# Mutating a nanobody against TusB

The target is TusB, a subunit of a sulfurtransferase complex from Alteromonadaceae. The binder is a 120-residue nanobody, and both chains are numbered sequentially, without an antibody numbering scheme.

Target sequence: MIIFITTSKSNDVQQRYLRNAETLNIPVILRGNGVYQYSELQNGDFPLYVLADDAVCRGVNCDESDLISHIDVIRFTQQYGKWIVL

Starting nanobody: EVQLVESGGGLVQAGGSLRLSCAASGFTVSDANTTWYRQAPGKEREWVAAIRKNGGIYYADSVKGRFTISRDNSKNTVYLQMNSLKPEDTAVYYCNVFFRDGGGSTYFYWGQGTQVTVSS

Predicted complex (target, then binder):
């Protein structure tokens, strides 16, 4: 499973899914306004990625190793086959 | 260079046992979070067992009491001991690791998988 975060602010549902991500190594992908959560989430104990185009257009600075392309997102969805958008 | 090598899969009769190994190089397994996943033909990849760098251990309900995850730091290897195997345990088993280095960079890797086949 993949977790997409698309909102600028965290909520209780997102926090519940993030605890599962910590337990199970579920990849978390920030896209859209979700990129604004990067500074809060970058030290989380789960795999974290940021859609580069969304970060650039919003002026959000991310560690280069956490940035992914739209093609990378497609590869993730093909590999995992299941995702949730939060 | 990070590498994960799964081994220990094979063909076994129902009720039998196998021990899977995930031998790591390029990082220390005690600094990483390791999860075993499995994927049966035509099904989604599902988690089986997890061991956290802090020592926390978790099992999927379908394997509790039959499977045991463990870590041997001297061999830099994570194990999955599978007992009382059932035909529905037939799958490719993957080890998956996540860690961050001292600079905060994310490392997230899958092994190539090892086949487990349980015959009735």
């Amino acid at each position: 499973m993949i977790i997409f975060i698309t909102t600028s602010k965290s909520n209780d549902v997102q926090q519940r899914y993030l605890r599962n991500a910590e337990t199970l190594n579920i990849p978390v992908i920030l896209r859209g306004n979700g990129v604004y959560q990067y500074s809060e989430l970058q030290n989380g104990d789960f795999p974290l990625y940021v859609l580069a185009d969304d970060a650039v257009c919003r002026g959000v600075n991310c560690d280069e190793s956490d940035l992914i392309s739209h093609i990378d997102v497609i590869r993730f969805t093909q590999q995992y086959g299941k995702w949730i958008v939060l | 260079e990070v590498q994960l090598v799964e081994s220990g899969g094979g063909l076994v009769q129902a009720g039998g046992s196998l021990r899977l190994s995930c031998a790591a190089s390029g990082f220390t397994v005690s600094d990483a979070n390791t999860t075993w996943y499995r994927q049966a033909p035509g099904k989604e990849r599902e988690w089986v067992a997890a061991i956290r760098k802090n020592g926390g251990i978790y099992y999927a309900d379908s394997v509790k009491g039959r499977f045991t995850i463990s870590r041997d730091n001297s061999k830099n290897t994570v194990y999955l001991q599978m007992n009382s195997l059932k035909p529905e345990d037939t799958a490719v088993y993957y080890c998956n690791v996540f860690f961050r280095d001292g600079g905060g960079s994310t490392y997230f890797y899958w092994g190539q998988g090892t086949q487990v086949t349980v015959s009735s």

The site on TusB includes a helix running into a loop (E22 to P27), a loop running into a strand (G44 to Y49), and nearby residues such as D66, Y80 and K82. Nothing here is measured in a lab: structures and effects on binding are all a model's predictions. Each mutant is built from, and compared with, the best design so far, called the parent.

## N33D, T34N and F108Y

What happens when all three side chains become more polar? In CDR1, N33 hydrogen-bonds to the target's N25 and D45, while T34 grazes N25. In CDR3, F108 lies against the target's P27, P47 and Y49.

The model finds this mutant far less likely to bind and cannot place it with confidence. An aspartate at 33 may be repelled by D45, though the mutations cannot be separated.

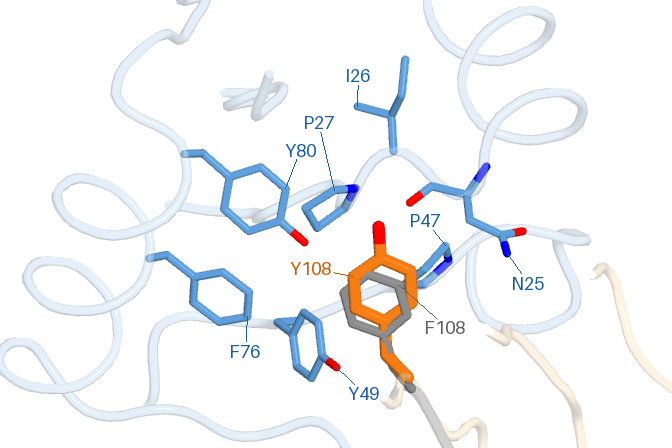
F108Y near the target's P27, P47 and Y49, with the mutant laid onto the parent's pose (old side chain gray, new one orange, target blue). Dashes in these pictures mark polar contacts in a single prediction; only those that persist from model to model count as bonds in the text.

## R52I, N96H and F98W

How does an isoleucine with two new rings fare? R52 in CDR2 reaches the target's E22, T23 and N25 and forms a salt bridge with D45. In CDR3, N96 hydrogen-bonds to N25, and F98 rests on the target's N25, D45, F46 and P47.

Binding becomes much less likely in the model, which offers no reliable pose. Isoleucine cannot form the salt bridge, and the larger rings may crowd N25.

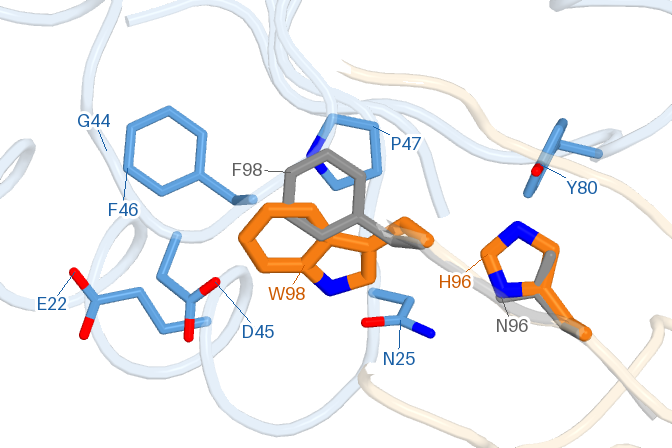
F98W and N96H, laid onto the parent's pose, near the target's N25, F46 and P47.

## D31T, K53H and G56S

What about the edges of CDR1 and CDR2? K53 forms a salt bridge with the target's D45, while D31 and G56 make no lasting contact.

By the model, this mutant is more likely to bind, and it becomes the parent. H53 hydrogen-bonds to D45, and T31 and S56 stay off the target. The contacts don't explain the gain, though removing a negative charge near an acidic site might help.

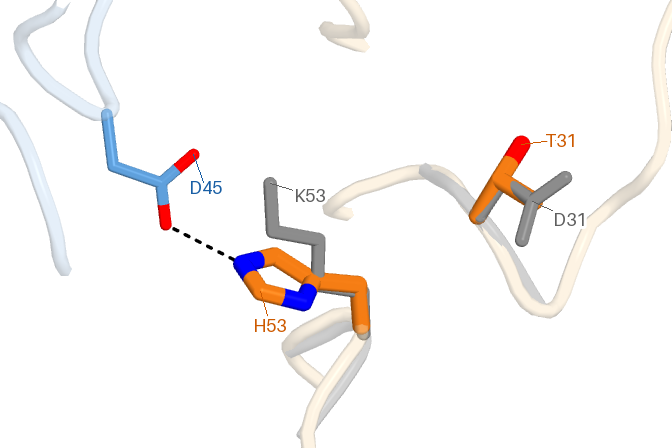
K53H and D31T, shown with the target's D45.

## T34F, S105A and F108W

Is there room for bigger aromatics? T34 only brushes the target's N25. S105 in CDR3 hydrogen-bonds to the target's S65, and F108 now sits against P27, P47 and Y80.

The model rates it about as likely to bind as the parent, which stays. W108 adds packing on the target's Y49 and F76 and a hydrogen bond to the N25 backbone. A105 loses its hydrogen bond, and F34 still hardly touches. Gains and losses may cancel, or simply matter little.

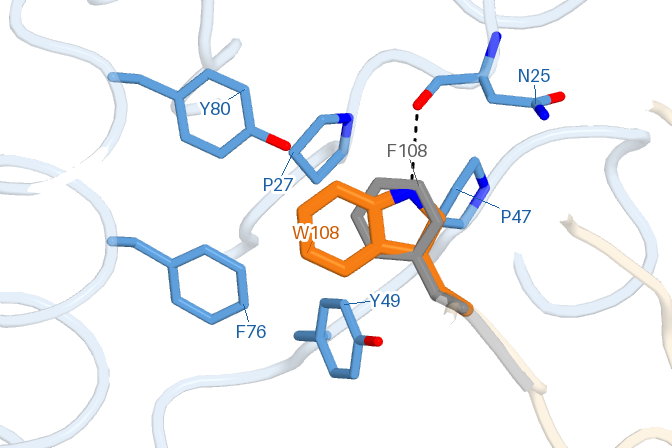
F108W among the target's N25, P27, P47, Y49, F76 and Y80.

## N33L, R100K and F108L

Can two leucines and a lysine do these jobs? N33 bonds to the target's N25 and D45, and F108 covers P27, P47 and Y80. R100 in CDR3 hydrogen-bonds to the target's backbone at Q42, G44 and F46.

This mutant is far less likely to bind, by the model, and its pose is uncertain. Lysine keeps the charge but lacks arginine's broad fan of hydrogen-bond donors, which may matter here. The leucines could also contribute.

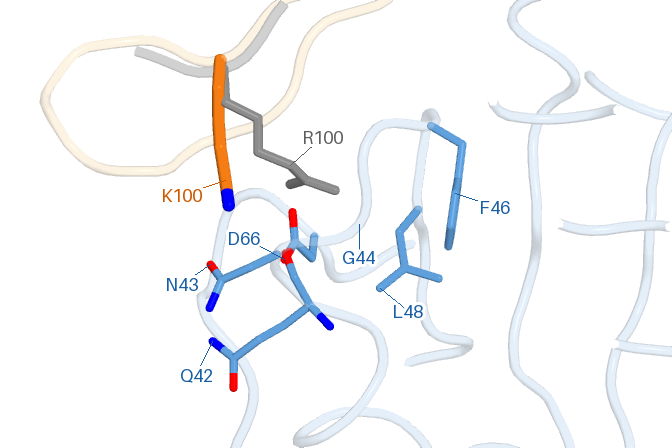
R100K, laid onto the parent's pose, beside the target's Q42, G44 and F46.

## F98N and F108A

What if both CDR3 phenylalanines shrink? F98 and F108 share the target's P47, with F98 also covering N25, D45 and F46, and F108 reaching P27 and Y80.

The predicted chance of binding drops sharply, and no dependable pose emerges. Removing both rings probably leaves too little nonpolar surface against P47.

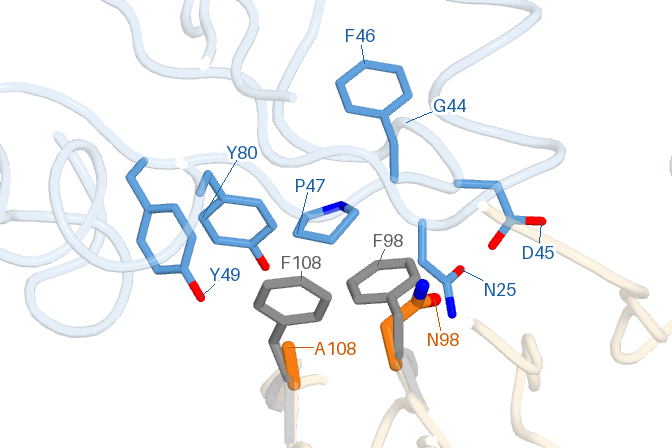
F98N and F108A, laid onto the parent's pose, around the target's P47.

## T34D, Y58L and R100Y

What comes of a mutation in each CDR? T34 skims the target's N25, Y58 leans on its T23, and R100 bonds to the backbone of Q42, G44 and F46.

The model judges binding far less likely and settles on no clear pose. Tyrosine is unlikely to reproduce arginine's backbone bonds, but the new acid at 34 or the lost ring at 58 may be responsible too.

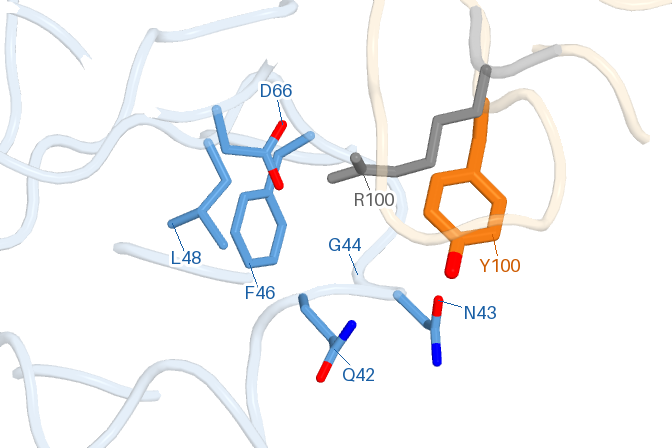
R100Y, laid onto the parent's pose, near the target's Q42, G44 and F46.

## R52L, R100I and S105L

Can hydrocarbon side chains replace polar ones? R52 contacts the target's E22 and pairs with D45, R100 holds the backbone around G44, and S105 bonds to the target's S65.

By the model, the mutant is much less likely to bind, with no trustworthy placement. The new side chains cannot hydrogen-bond, and two positive charges vanish opposite an acidic surface, a plausible cause.

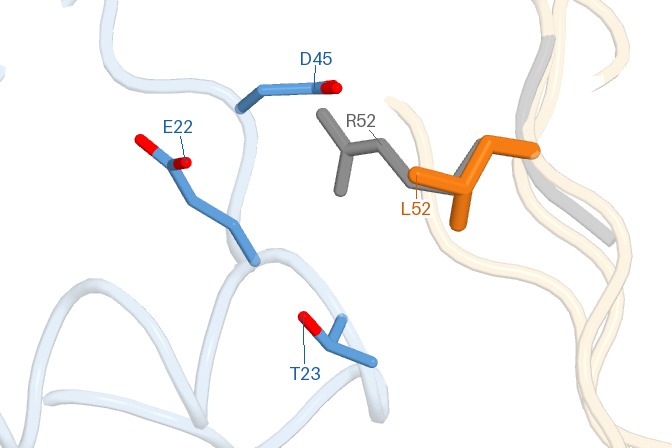
R52L, laid onto the parent's pose, with the target's E22, T23 and D45.

## N33W and R52Y

How do aromatics suit the region around the target's D45? N33 hydrogen-bonds to it and to N25, while R52 makes a salt bridge with it and touches E22.

Binding is again far less likely according to the model, and the pose is unresolved. D45 would lose its charged partner, and the rings may be too bulky here.

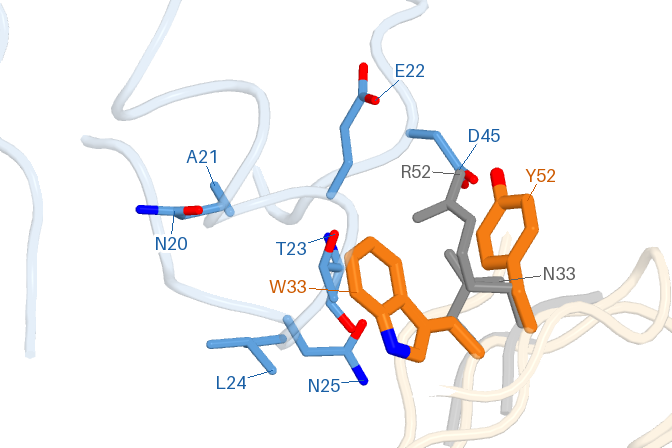
R52Y and N33W, laid onto the parent's pose, near the target's E22, N25 and D45.

## R52T, N96V and R100L

What do compact, uncharged side chains offer? R52 engages the target's E22 and D45, N96 bonds to N25, and R100 bonds to the backbone around G44.

The model makes this mutant far less likely to bind and gives no firm pose. Threonine is probably too short to stand in for arginine, and valine and leucine have no polar groups to offer.

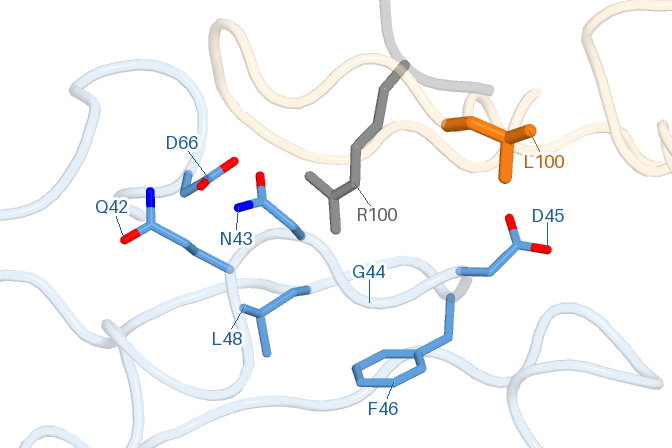
R100L, laid onto the parent's pose, beside the target's Q42, G44 and F46.

## F98M, S105D and F108W

How does tryptophan at 108 behave in different company? F98 covers the target's N25, D45, F46 and P47, S105 bonds to S65, and F108 meets P27, P47 and Y80.

Predicted binding is much less likely, with no convincing pose. An earlier mutant tolerated W108, so suspicion falls on losing the flat ring at 98 or adding an acid near the target's D66.

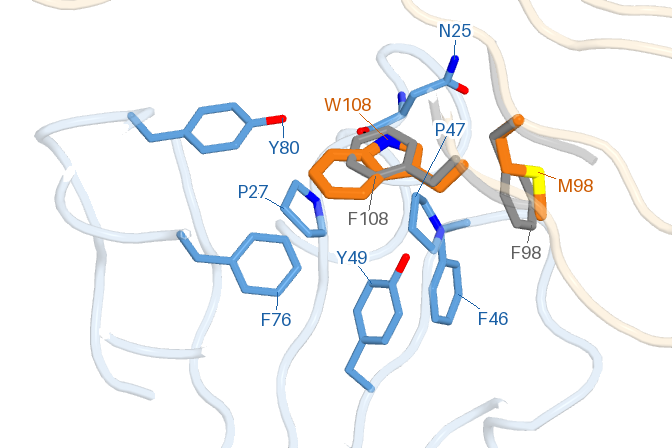
F108W and F98M with the target's N25, P27, F46, P47 and Y80.

## T106Q

What does a longer polar side chain do here? T106 in CDR3 hydrogen-bonds to the target's D66.

The mutant is more likely to bind, by the model, and takes over as the parent. Q106 keeps the D66 bond, adds one to the target's L48 backbone and packs against Y49. This lone mutation earns the credit, probably because glutamine can reach the strand.

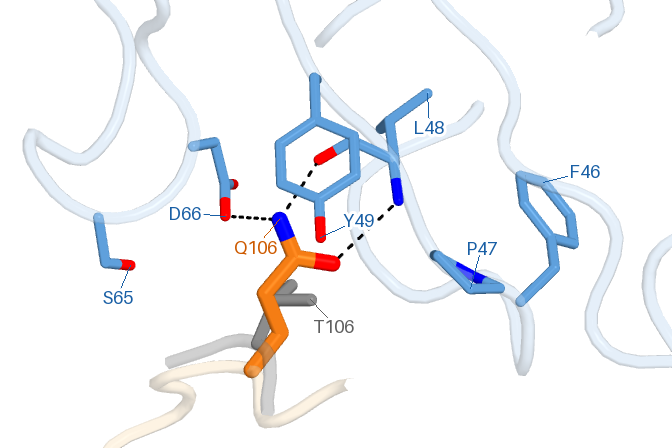
T106Q with the target's L48, Y49 and D66.

## A50Q, F98Y and R100K

What about two conservative swaps and a larger residue in CDR2? A50 scarcely meets the target's T23 and L24. F98 covers N25 and D45 to P47, while R100 bonds to the G44 and F46 backbone and now pairs with D66.

The model puts binding as far less likely and yields no secure pose. Lysine at 100 is shared with an earlier mutant that lost its pose, but the added hydroxyl or glutamine could also crowd the interface.

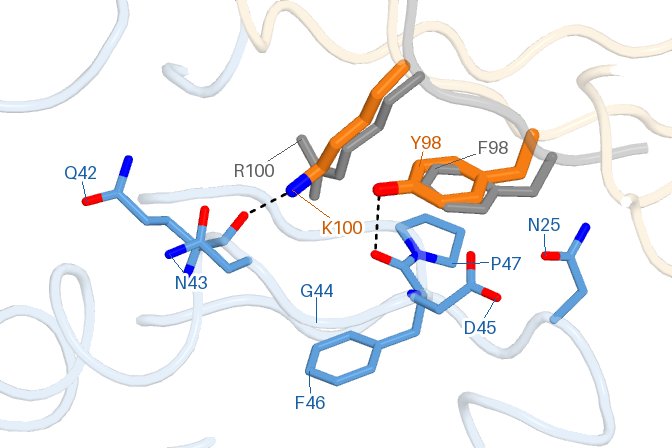
F98Y and R100K near the target's N25 and its Q42 to P47 stretch.

## N96F and V97L

Can the base of CDR3 take more hydrophobic bulk? N96 hydrogen-bonds to the target's N25, which V97 just grazes.

This pair leaves the nanobody much less likely to bind in the model, without a credible pose. Phenylalanine may press against N25 while denying it a polar partner, although V97L is not tested separately.

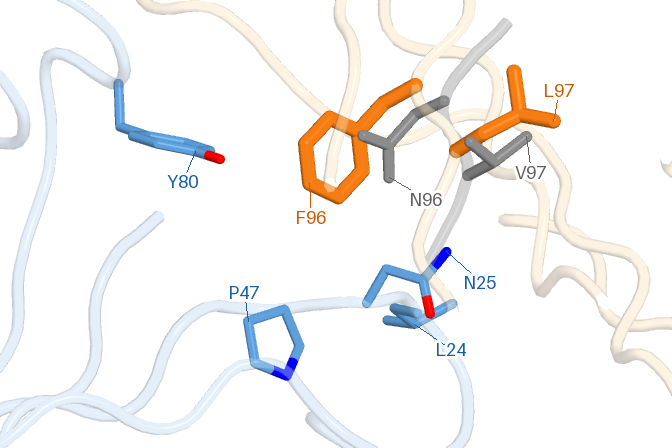
N96F and V97L near the target's L24, N25, P47 and Y80.

## T34W, Q106S and F108H

What if CDR1 gains bulk while CDR3 slims down? T34 brushes the target's N25, Q106 reaches L48, Y49 and D66, and F108 lies on N25, P27, P47 and Y80.

By the model, the mutant is less likely to bind, so the parent stays. S106 makes only glancing contact, H108 keeps just P27 and P47, and W34 remains marginal. The binder's R52 gains contacts with T23 and N25, apparently without compensating. Losing glutamine's reach is a likely cost, as it fits the T106Q result.

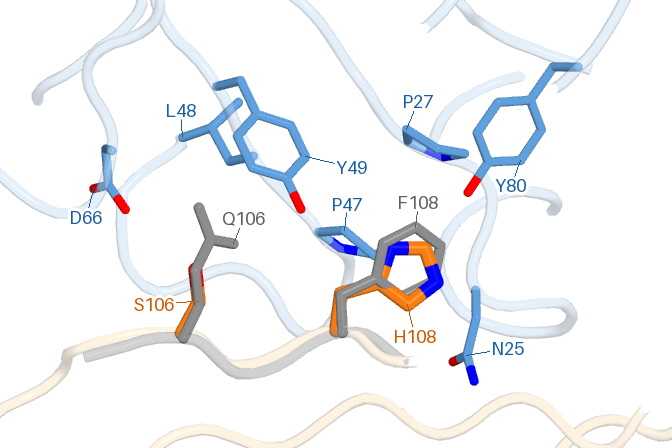
F108H and Q106S with the target's P27, P47, L48, Y49 and D66.

## N33T and F108L

How do threonine and leucine fare together? N33 hydrogen-bonds to the target's N25 and D45, and F108 spreads over N25, P27, P47 and Y80.

The model finds this mutant more likely to bind, making it the new parent. T33 keeps its backbone bond to N25 and nestles against T23 and N25, while L108 touches only P47. Elsewhere in the binder, T35 bonds to the T23 backbone, R52 packs against T23, and H53 against D45. Closer seating around T23 may be the benefit, though neither mutation is isolated.

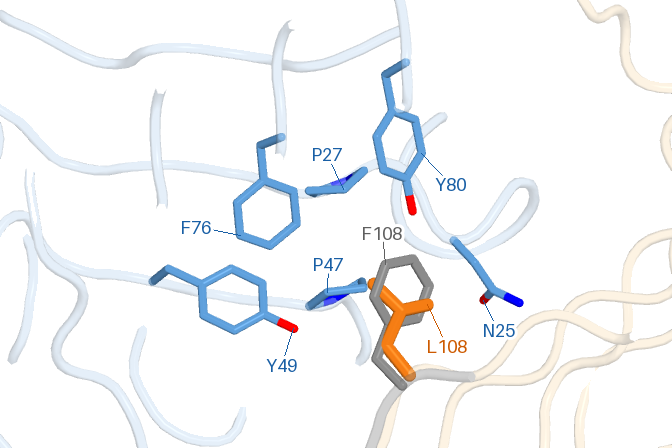
F108L with the target's N25, P27, P47 and Y80.

## T33N and L108Y

What happens with asparagine back at 33 and a tyrosine at 108? T33 sits against the target's T23 and N25, and L108 against P47.

Binding is less likely by the model, and the parent is kept. N33 regains its D45 bond, and Y108 packs on N25, P27 and P47 and hydrogen-bonds to Y80 and the N25 backbone. However, the binder loses T35's bond to T23, R52's salt bridge with E22 (though other contact remains) and H53's packing on D45. That seating may matter more than extra contacts at 108.

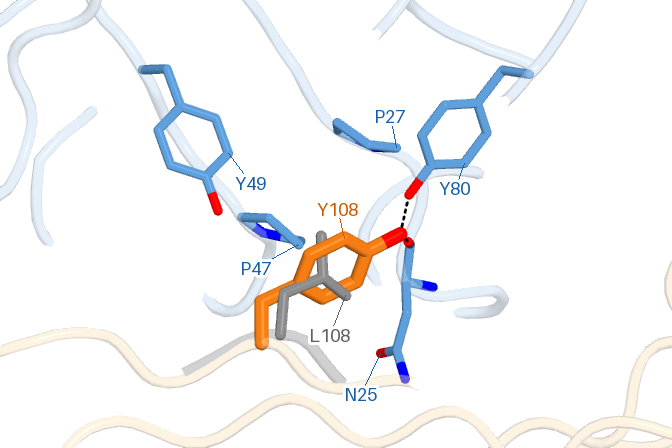
L108Y among the target's N25, P27, P47 and Y80.

## A50T

What does a small polar group add in CDR2? A50 makes only slight contact with the target's T23.

The model sees the mutant as about equally likely to bind, so the parent stands. T50 packs against T23 and hydrogen-bonds to its backbone. Meanwhile the binder's T35 trades its own bond there for packing on N25, R52 stops packing on T23, and N96 loses its backbone bond to N25. Threonine seems to redistribute contacts without a net gain.

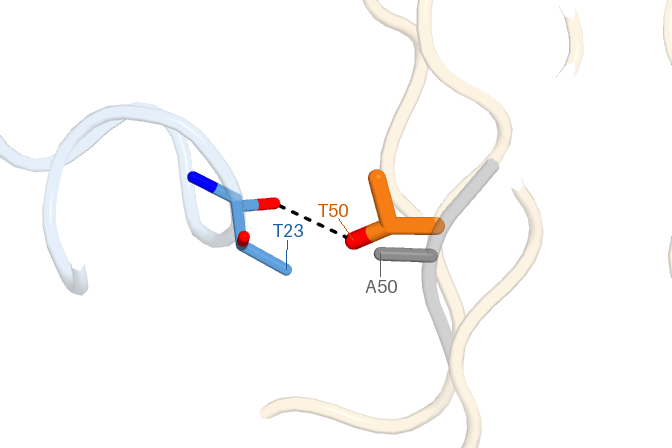
A50T next to the target's T23.

## The design that emerges

The best design carries D31T, N33T, K53H, G56S, T106Q and F108L. The model places it confidently and finds it far more likely to bind than the starting nanobody.

Final sequence: EVQLVESGGGLVQAGGSLRLSCAASGFTVSTATTTWYRQAPGKEREWVAAIRHNGSIYYADSVKGRFTISRDNSKNTVYLQMNSLKPEDTAVYYCNVFFRDGGGSQYLYWGQGTQVTVSS

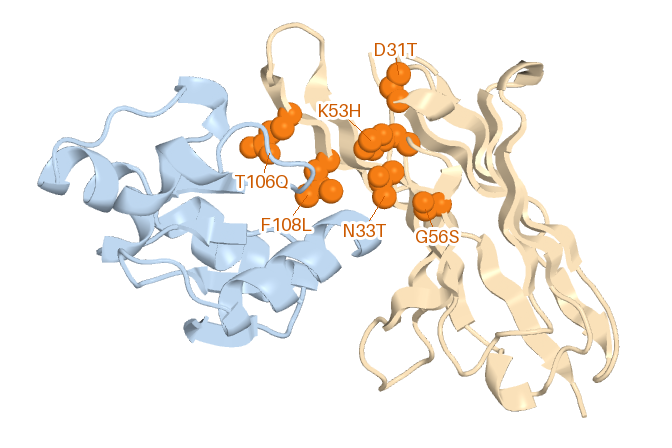
The final complex, with the target pale blue, the binder pale orange and side chains that differ from the start as orange spheres.

## What TusB wants from a binder

The predictions favor polar partners for the target's acids and exposed backbone. The binder's R52 bridges E22 and D45, H53 also meets D45, R100 bonds to the G44 and F46 backbone, and N96 bonds to N25. At 106 they favor glutamine, long enough to reach L48 and Y49 while holding D66. That is the only gain traced to a single mutation.

For packing, they favor keeping F98 over the target's N25, D45, F46 and P47, with a compact threonine at 33 alongside leucine at 108. The binder's T35 and Y58 help enclose T23 and L24. Framework residues contribute too, though none is varied: Y37 and W47 meet the target's L24, E44 its K82, and W110 its Y80.

The predictions argue against replacing R52, N96, F98 or R100, even conservatively, and against new acids near the site. Every such mutant loses its pose, although each carries other mutations that may share the blame. Extra contacts at 50 or 108 bring no predicted advantage in the mutants tried, so judge each new contact together with what shifts around it.